The binder covers a patch of strands and neighboring loops on an Smr domain-containing protein from the Bacteroidota/Chlorobiota group. It is a 92-residue minibinder that meets this surface with its first and fifth helices.

Target sequence: MPYPRLEDDGTTVVLDLHGASVADALALARATLREAARRGRTYVRFIHGGSARRDAYRPGTIRQALHAWLDGRTAEAPIADAWRADGYLLLALTLPSHTDPTPIRLRDVQP

Starting binder: VTQKEKEEVYKKVQRLNMKMIGLGPDSPEAEQLIKQAKALIKAVRKSKFSKLFDDPKLKKILDDVENAKSEKEEYNLLRKAQSRLQILIAEA

Predicted structure:
């Protein structure tokens, strides 16, 4: 019921971030990327929504924060490619050394 | 099969699958991507990775591709087949 939400099918991790603060969303996305890489997932999708029309003085959205992080990131996980869509960010991860079929849960990526 | 060969095939499958996930079945590119996915899967099946196609989950998905009733269904099933194939390559 409450956001954020995380689903993991063993291949793709989907993290729905709408409704979170920008700081919380970024922290959660970074943790999720690390855990996805650790368990050998191939894709991570961050659903962020985002609206360029909501507030002229509102430069920081979850979308912008994720894009800025991706542009300036250090090597937190091996990312092979990224697709920046209107409502989500999709990351492709490099070939994993092993896979762990145990599904990632939201609690695994929260403090 | 060498680690370099695994990486090469994995990257090829991932690149096409990423594009299909990103664009979606309603994209004007969908028909061409379906053709490319079928060709890529066929090429992998004829390669050193042919034994990965003994996997029951992959077999089921590929059977479903053959029985798909719409272009959208076929597109989405090919995405699933490529995602499964990526895992099988990684575990090979």

None of these binders has been made or assayed, so all structures and outcomes are computed. Each step makes replacements in the parent, the best design up to that point, and is compared with it.

## Step 1: G22I

Here's the takeaway for G22I: predicted binding improves. In the binder's first helix, Gly22 offers only a backbone hydrogen bond to target Tyr88. Isoleucine gives that up and packs against target Trp83, taking over from binder Met18 and Leu23. A hydrophobic side chain plausibly suits this aromatic ring, and the design becomes the parent.

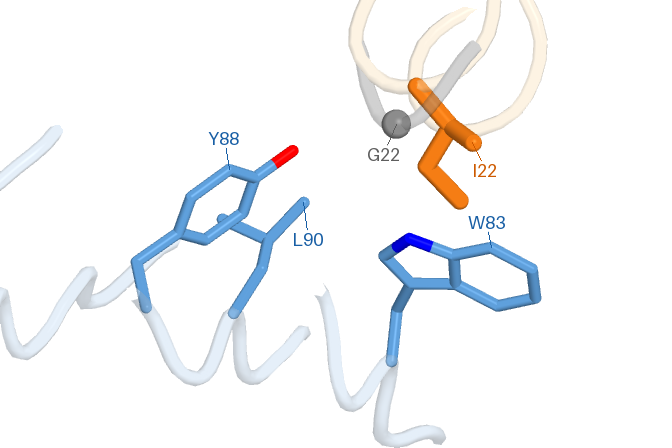
G22I, with the old residue in gray, the new one in orange, and target Trp83, Tyr88 and Leu90 in blue. These views use one predicted model apiece and draw its polar contacts as dashes; the description keeps to bonds found in a majority of the models.

## Step 2: Y10F/Q14F

Here Y10F/Q14F is examined. Modelled binding is greatly diminished. In the parent's first helix, Tyr10 lies against target Thr42, Leu95 and Pro96, while Gln14 hydrogen-bonds to target Tyr43 and the Leu93 backbone. The variant cannot be placed reliably on the target, so its contacts offer no explanation.

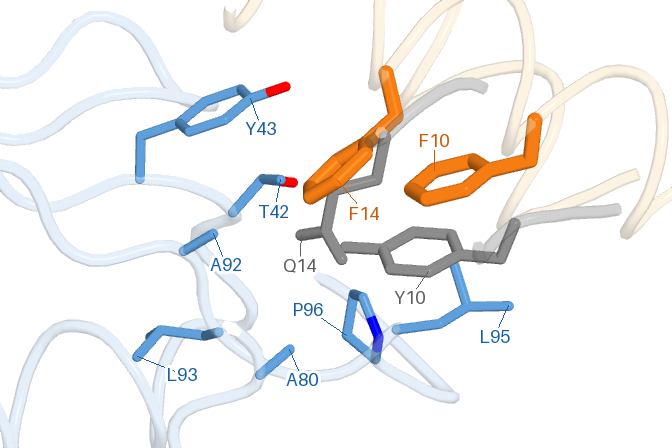
Y10F/Q14F beside target Thr42, Tyr43, Leu93, Leu95 and Pro96.

## Step 3: Y10V/Q14I

On this prediction, Y10V/Q14I would make binding much weaker. Binder Val10 has no lasting contact, Ile14 only grazes the target strands, and the binder shifts. These branched side chains supply neither the ring's reach nor the amide's hydrogen bonds, and either loss could matter.

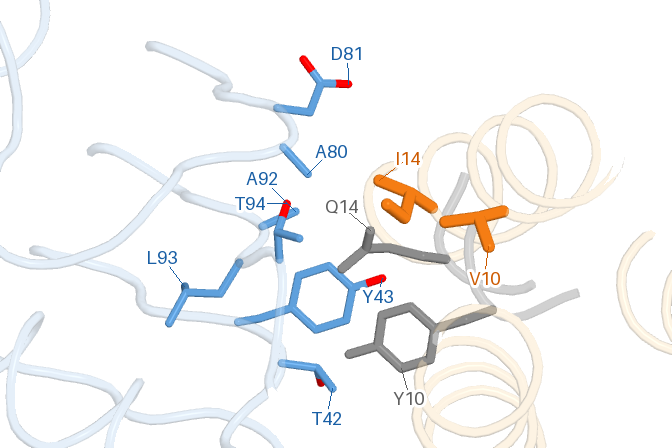
Y10V/Q14I near target Thr42, Tyr43, Ala92 and Leu93.

## Step 4: M18F/S83N

Per the modelling, M18F/S83N appears to boost binding. Binder Phe18 keeps methionine's contacts with target Tyr43, Asp81, Ala82, Leu90 and Ala92, and adds Trp83. In the fifth helix, Asn83 touches target Thr11 as serine does. The ring may cover the strands better, but the two effects are not separated. Both replacements carry forward.

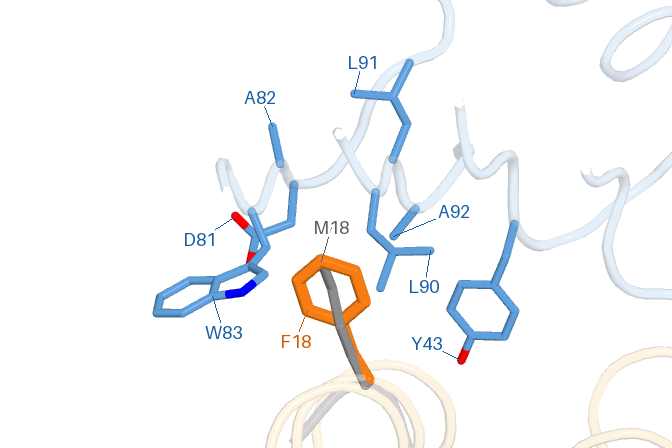
M18F among target Tyr43, Asp81, Trp83, Leu90 and Ala92.

## Step 5: Y10S/F18I

Y10S/F18I probably leaves the binder holding the target far less tightly, by this prediction. Binder Ser10 just brushes target Leu95, and Ile18 retains only target Tyr43 and Trp83. The binder shifts, and a new salt bridge from its Arg79 to target Asp9 does not seem to offset the loss of two rings.

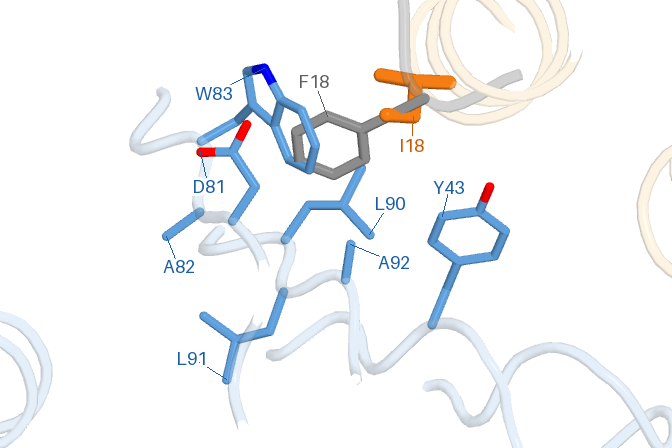
F18I with target Tyr43, Trp83, Leu90 and Ala92.

## Step 6: N83G/E91D

If N83G/E91D is tested, it is expected to come out about level with the parent. In the binder's fifth helix, Asp91 keeps glutamate's hydrogen bond to target Thr99, adding packing and a bond to its backbone. Binder Gly83 nearly loses target Thr11, and binder Asn17 loses its bond to target Tyr43. Gains and losses may cancel, and the parent stays.

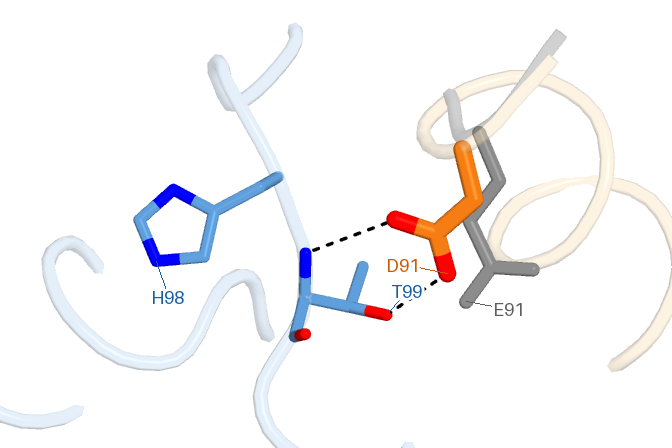
E91D next to target His98 and Thr99.

## Step 7: E7R/I87L

The takeaway for E7R/I87L is that computed binding holds roughly steady. Binder Arg7 rests on target Leu95 as glutamate does, suggesting that the contact depends little on charge. Binder Leu87 skims more of the target loops than isoleucine, but just as lightly. Neither is kept.

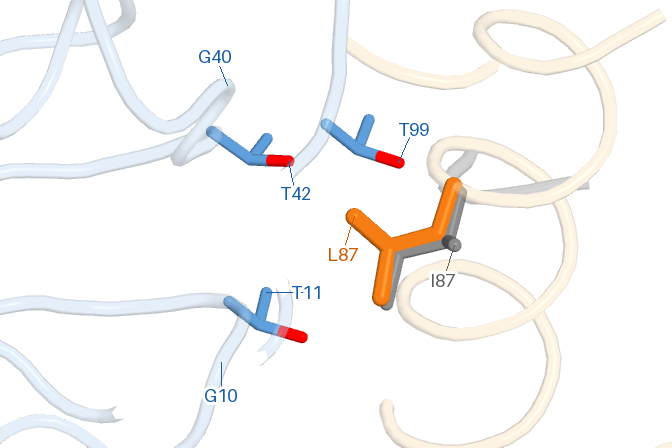
I87L near target Gly10, Thr11, Thr42 and Thr99.

## Step 8: F18Y/I22V

Next is F18Y/I22V, which sharply diminishes predicted binding. Binder Tyr18 hydrogen-bonds to the backbone of target Trp83 and Leu90, but no longer packs on Ala82 or Trp83. The smaller binder Val22 still reaches target Trp83. Burying a hydroxyl may cost more than its bonds repay, though the valine could also contribute.

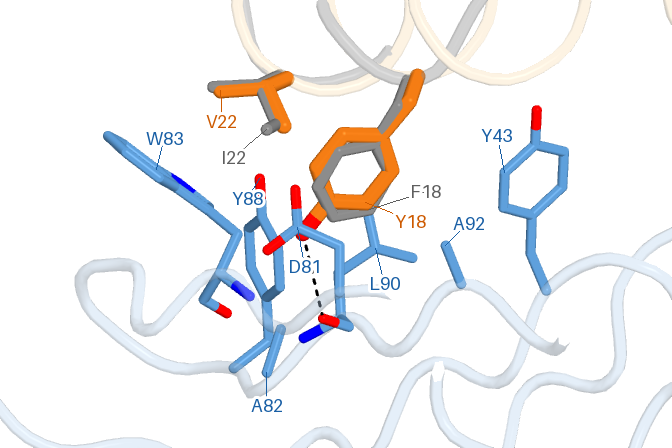
F18Y/I22V against target Tyr43, Ala82, Trp83 and Leu90.

## Step 9: Q14W/I21V

On this prediction, Q14W/I21V would weaken binding severely. The parent's Gln14 bonds to the target Leu93 backbone, and its Ile21, further along the first helix, packs against target Tyr43 and Leu90. No dependable bound arrangement emerges for the variant. Tryptophan may be too bulky for the glutamine's place, but no contacts confirm this.

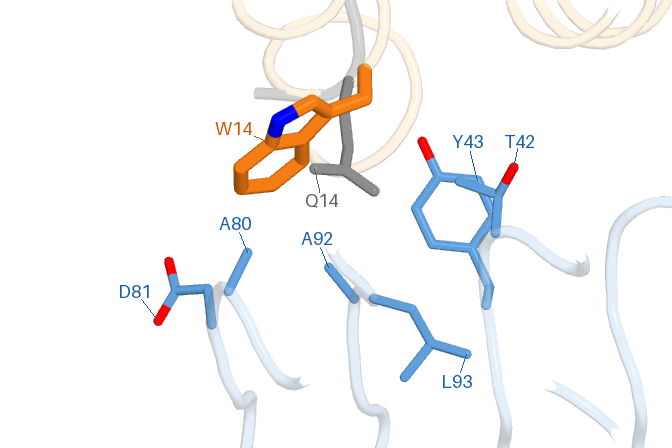
Q14W beside target Thr42, Tyr43, Ala92 and Leu93.

## Step 10: I21A/I87M

In the calculations, I21A/I87M appears to compromise binding. Binder Ala21 loses target Tyr43 and hardly reaches Leu90, and binder Asn17 drops its bond to target Tyr43. Binder Met87 is as marginal as isoleucine, so lost hydrophobic packing at position 21 is the likelier cause.

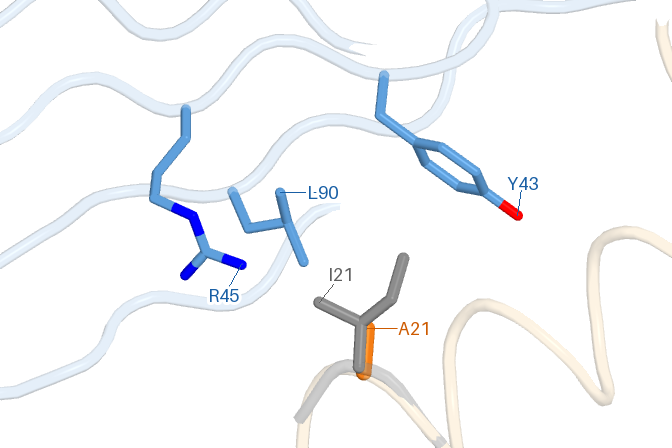
I21A with target Tyr43, Arg45 and Leu90.

## Step 11: I21V/I87V

I21V/I87V probably leaves the binder attached less tightly, according to the model. Binder Val21 keeps target Leu90 but misses Tyr43, while binder Val87 stays peripheral. Together with the alanine variant, this suggests that position 21 needs enough length to span both target residues, although neither step changes it alone.

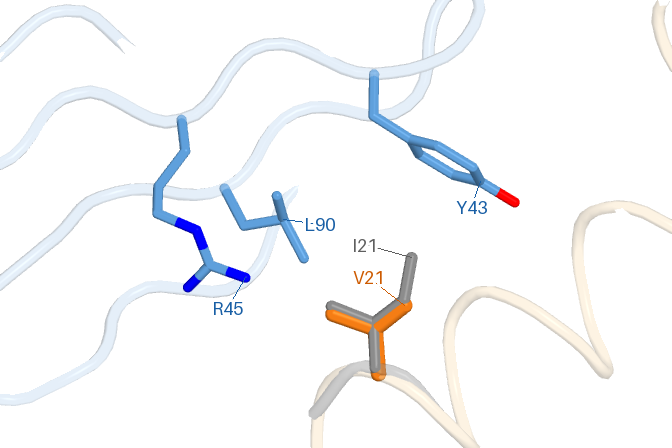
I21V with target Tyr43, Arg45 and Leu90.

## Step 12: Y10W

If tested, Y10W is predicted to finish about even with the parent. Binder Trp10 trades tyrosine's hydrogen bond to target Thr42 for packing on Thr42 and Thr94, and keeps Leu95 and Pro96. This target loop seems to accept a larger ring without rewarding it, and tyrosine stays.

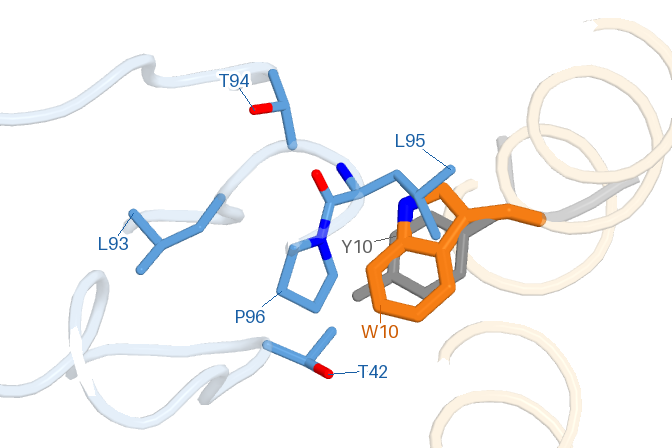
Y10W along target Thr42, Thr94, Leu95 and Pro96.

## Step 13: E7A/I22M

Here's the takeaway for E7A/I22M: modelled binding deteriorates. Binder Ala7 falls almost out of reach of target Leu95, while binder Met22 still lies against target Trp83. The cost could come from the shorter side chain at 7 or from methionine's greater flexibility at 22.

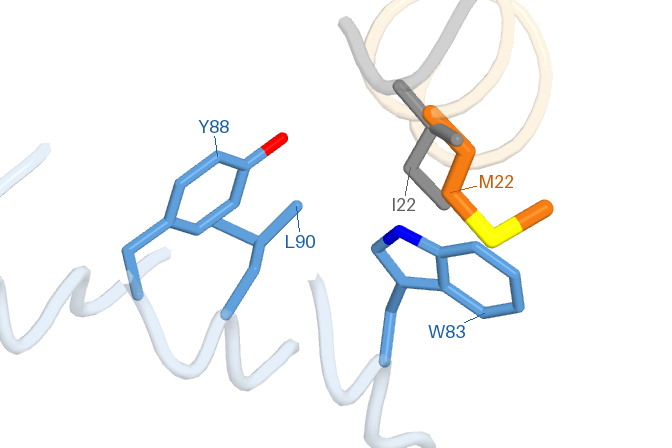
I22M near target Trp83, Tyr88 and Leu90.

## Step 14: Y10W/N83T

Here Y10W/N83T is examined, and computed binding is reduced. Binder Trp10 packs as in step 12, and binder Thr83 keeps asparagine's contact with target Thr11, but binder Gln14 and Ile21 each lose a contact. Since Y10W alone is about neutral, suspicion falls on threonine, a poor helix former, or on the combination.

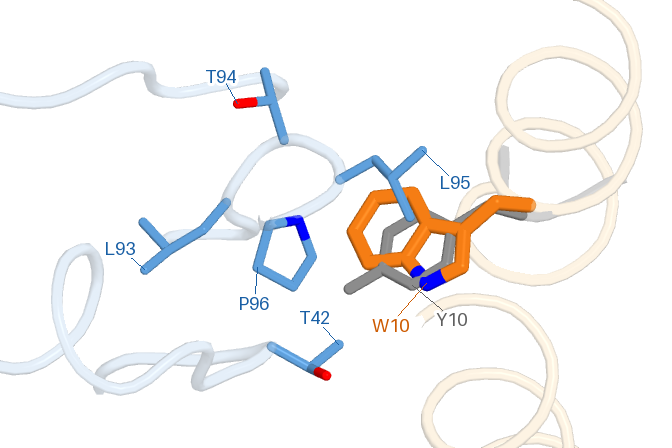
Y10W, from the double replacement, beside target Thr42, Leu95 and Pro96.

## Step 15: Y10S

On this prediction, Y10S would make binding far weaker. Binder Ser10 still touches target Leu95, but loses Pro96 and the hydrogen bond to Thr42. A hydroxyl evidently cannot stand in for the ring, and this replacement could by itself account for the large loss in step 5.

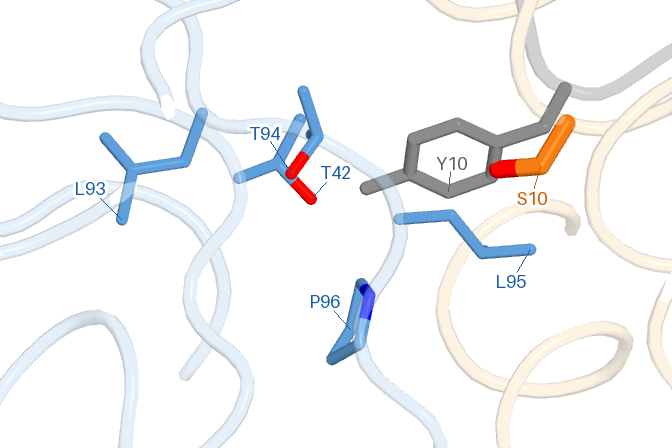
Y10S facing target Thr42, Leu95 and Pro96.

## Step 16: Y10F

Per the modelling, Y10F appears to be neutral. Binder Phe10 gives up the hydrogen bond but packs on target Thr42, Thr94, Leu95 and Pro96. The ring thus seems to matter more than the hydroxyl, which points to Q14F as the trouble in step 2, albeit in an earlier parent. Tyrosine is retained.

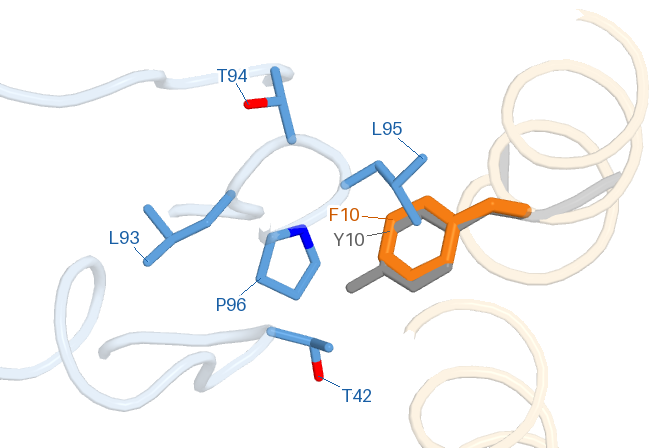
Y10F along target Thr42, Thr94, Leu95 and Pro96.

## Step 17: N17D/E91D

N17D/E91D probably leaves the binder holding the target more tightly, as modelled. In the first helix, Asp17 keeps asparagine's hydrogen bond to target Tyr43 and now packs against it too. Binder Asp91 makes the same added contacts with target Thr99 as in step 6. Short carboxylates may suit these hydroxyl-bearing partners, though neither replacement is tried alone. Both are kept.

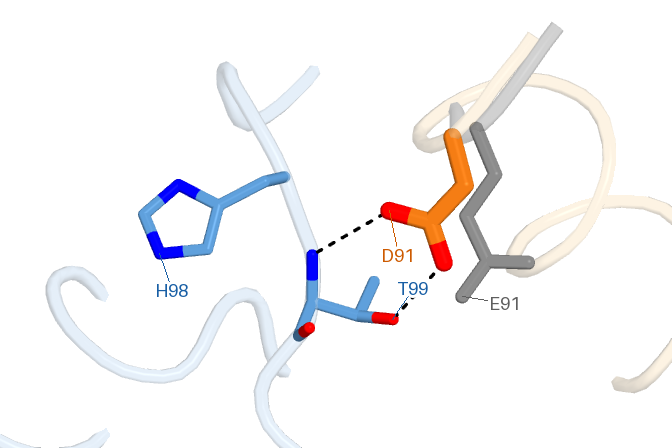
E91D beside target His98 and Thr99.

## What the target wants

The best design is the one from step 17, carrying N17D/M18F/G22I/S83N/E91D. It has a confidently modelled interface and is predicted to bind far better than the starting binder.

Final binder: VTQKEKEEVYKKVQRLDFKMIILGPDSPEAEQLIKQAKALIKAVRKSKFSKLFDDPKLKKILDDVENAKSEKEEYNLLRKAQNRLQILIADA

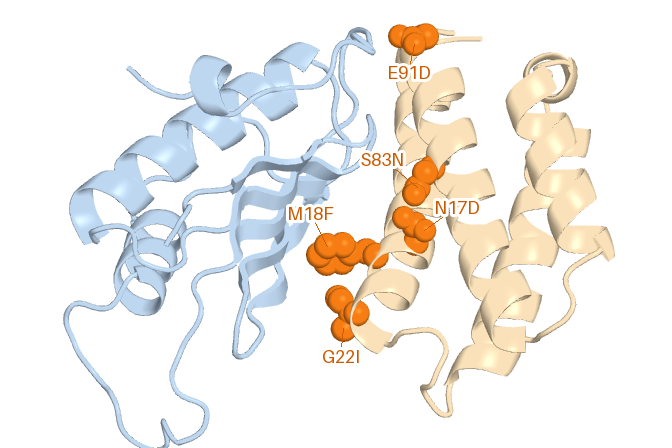
The whole final complex, with the target in pale blue, the binder in pale orange, and side chains that differ from the start as orange spheres.

The predictions favor a hydrophobic face on the binder's first helix: an aromatic ring at 10 against target Leu95 and Pro96, phenylalanine at 18 across the strands, isoleucine at 21 spanning target Tyr43 and Leu90, and isoleucine at 22 on target Trp83. Tyrosine, phenylalanine and tryptophan serve about equally at 10.

Among the binder's polar residues, they favor glutamine at 14 for the target Leu93 backbone, aspartates at 17 and 91 for target Tyr43 and Thr99, and asparagine at 83 beside target Thr11. Binder position 7 seems to accept a long side chain of either charge, and 87 tolerates leucine.

The clearest thing to avoid is a small side chain at binder position 10. On evidence from paired replacements, the predictions also disfavor hydrophobic residues at 14, tyrosine or isoleucine at 18, shorter side chains at 21, and threonine at 83.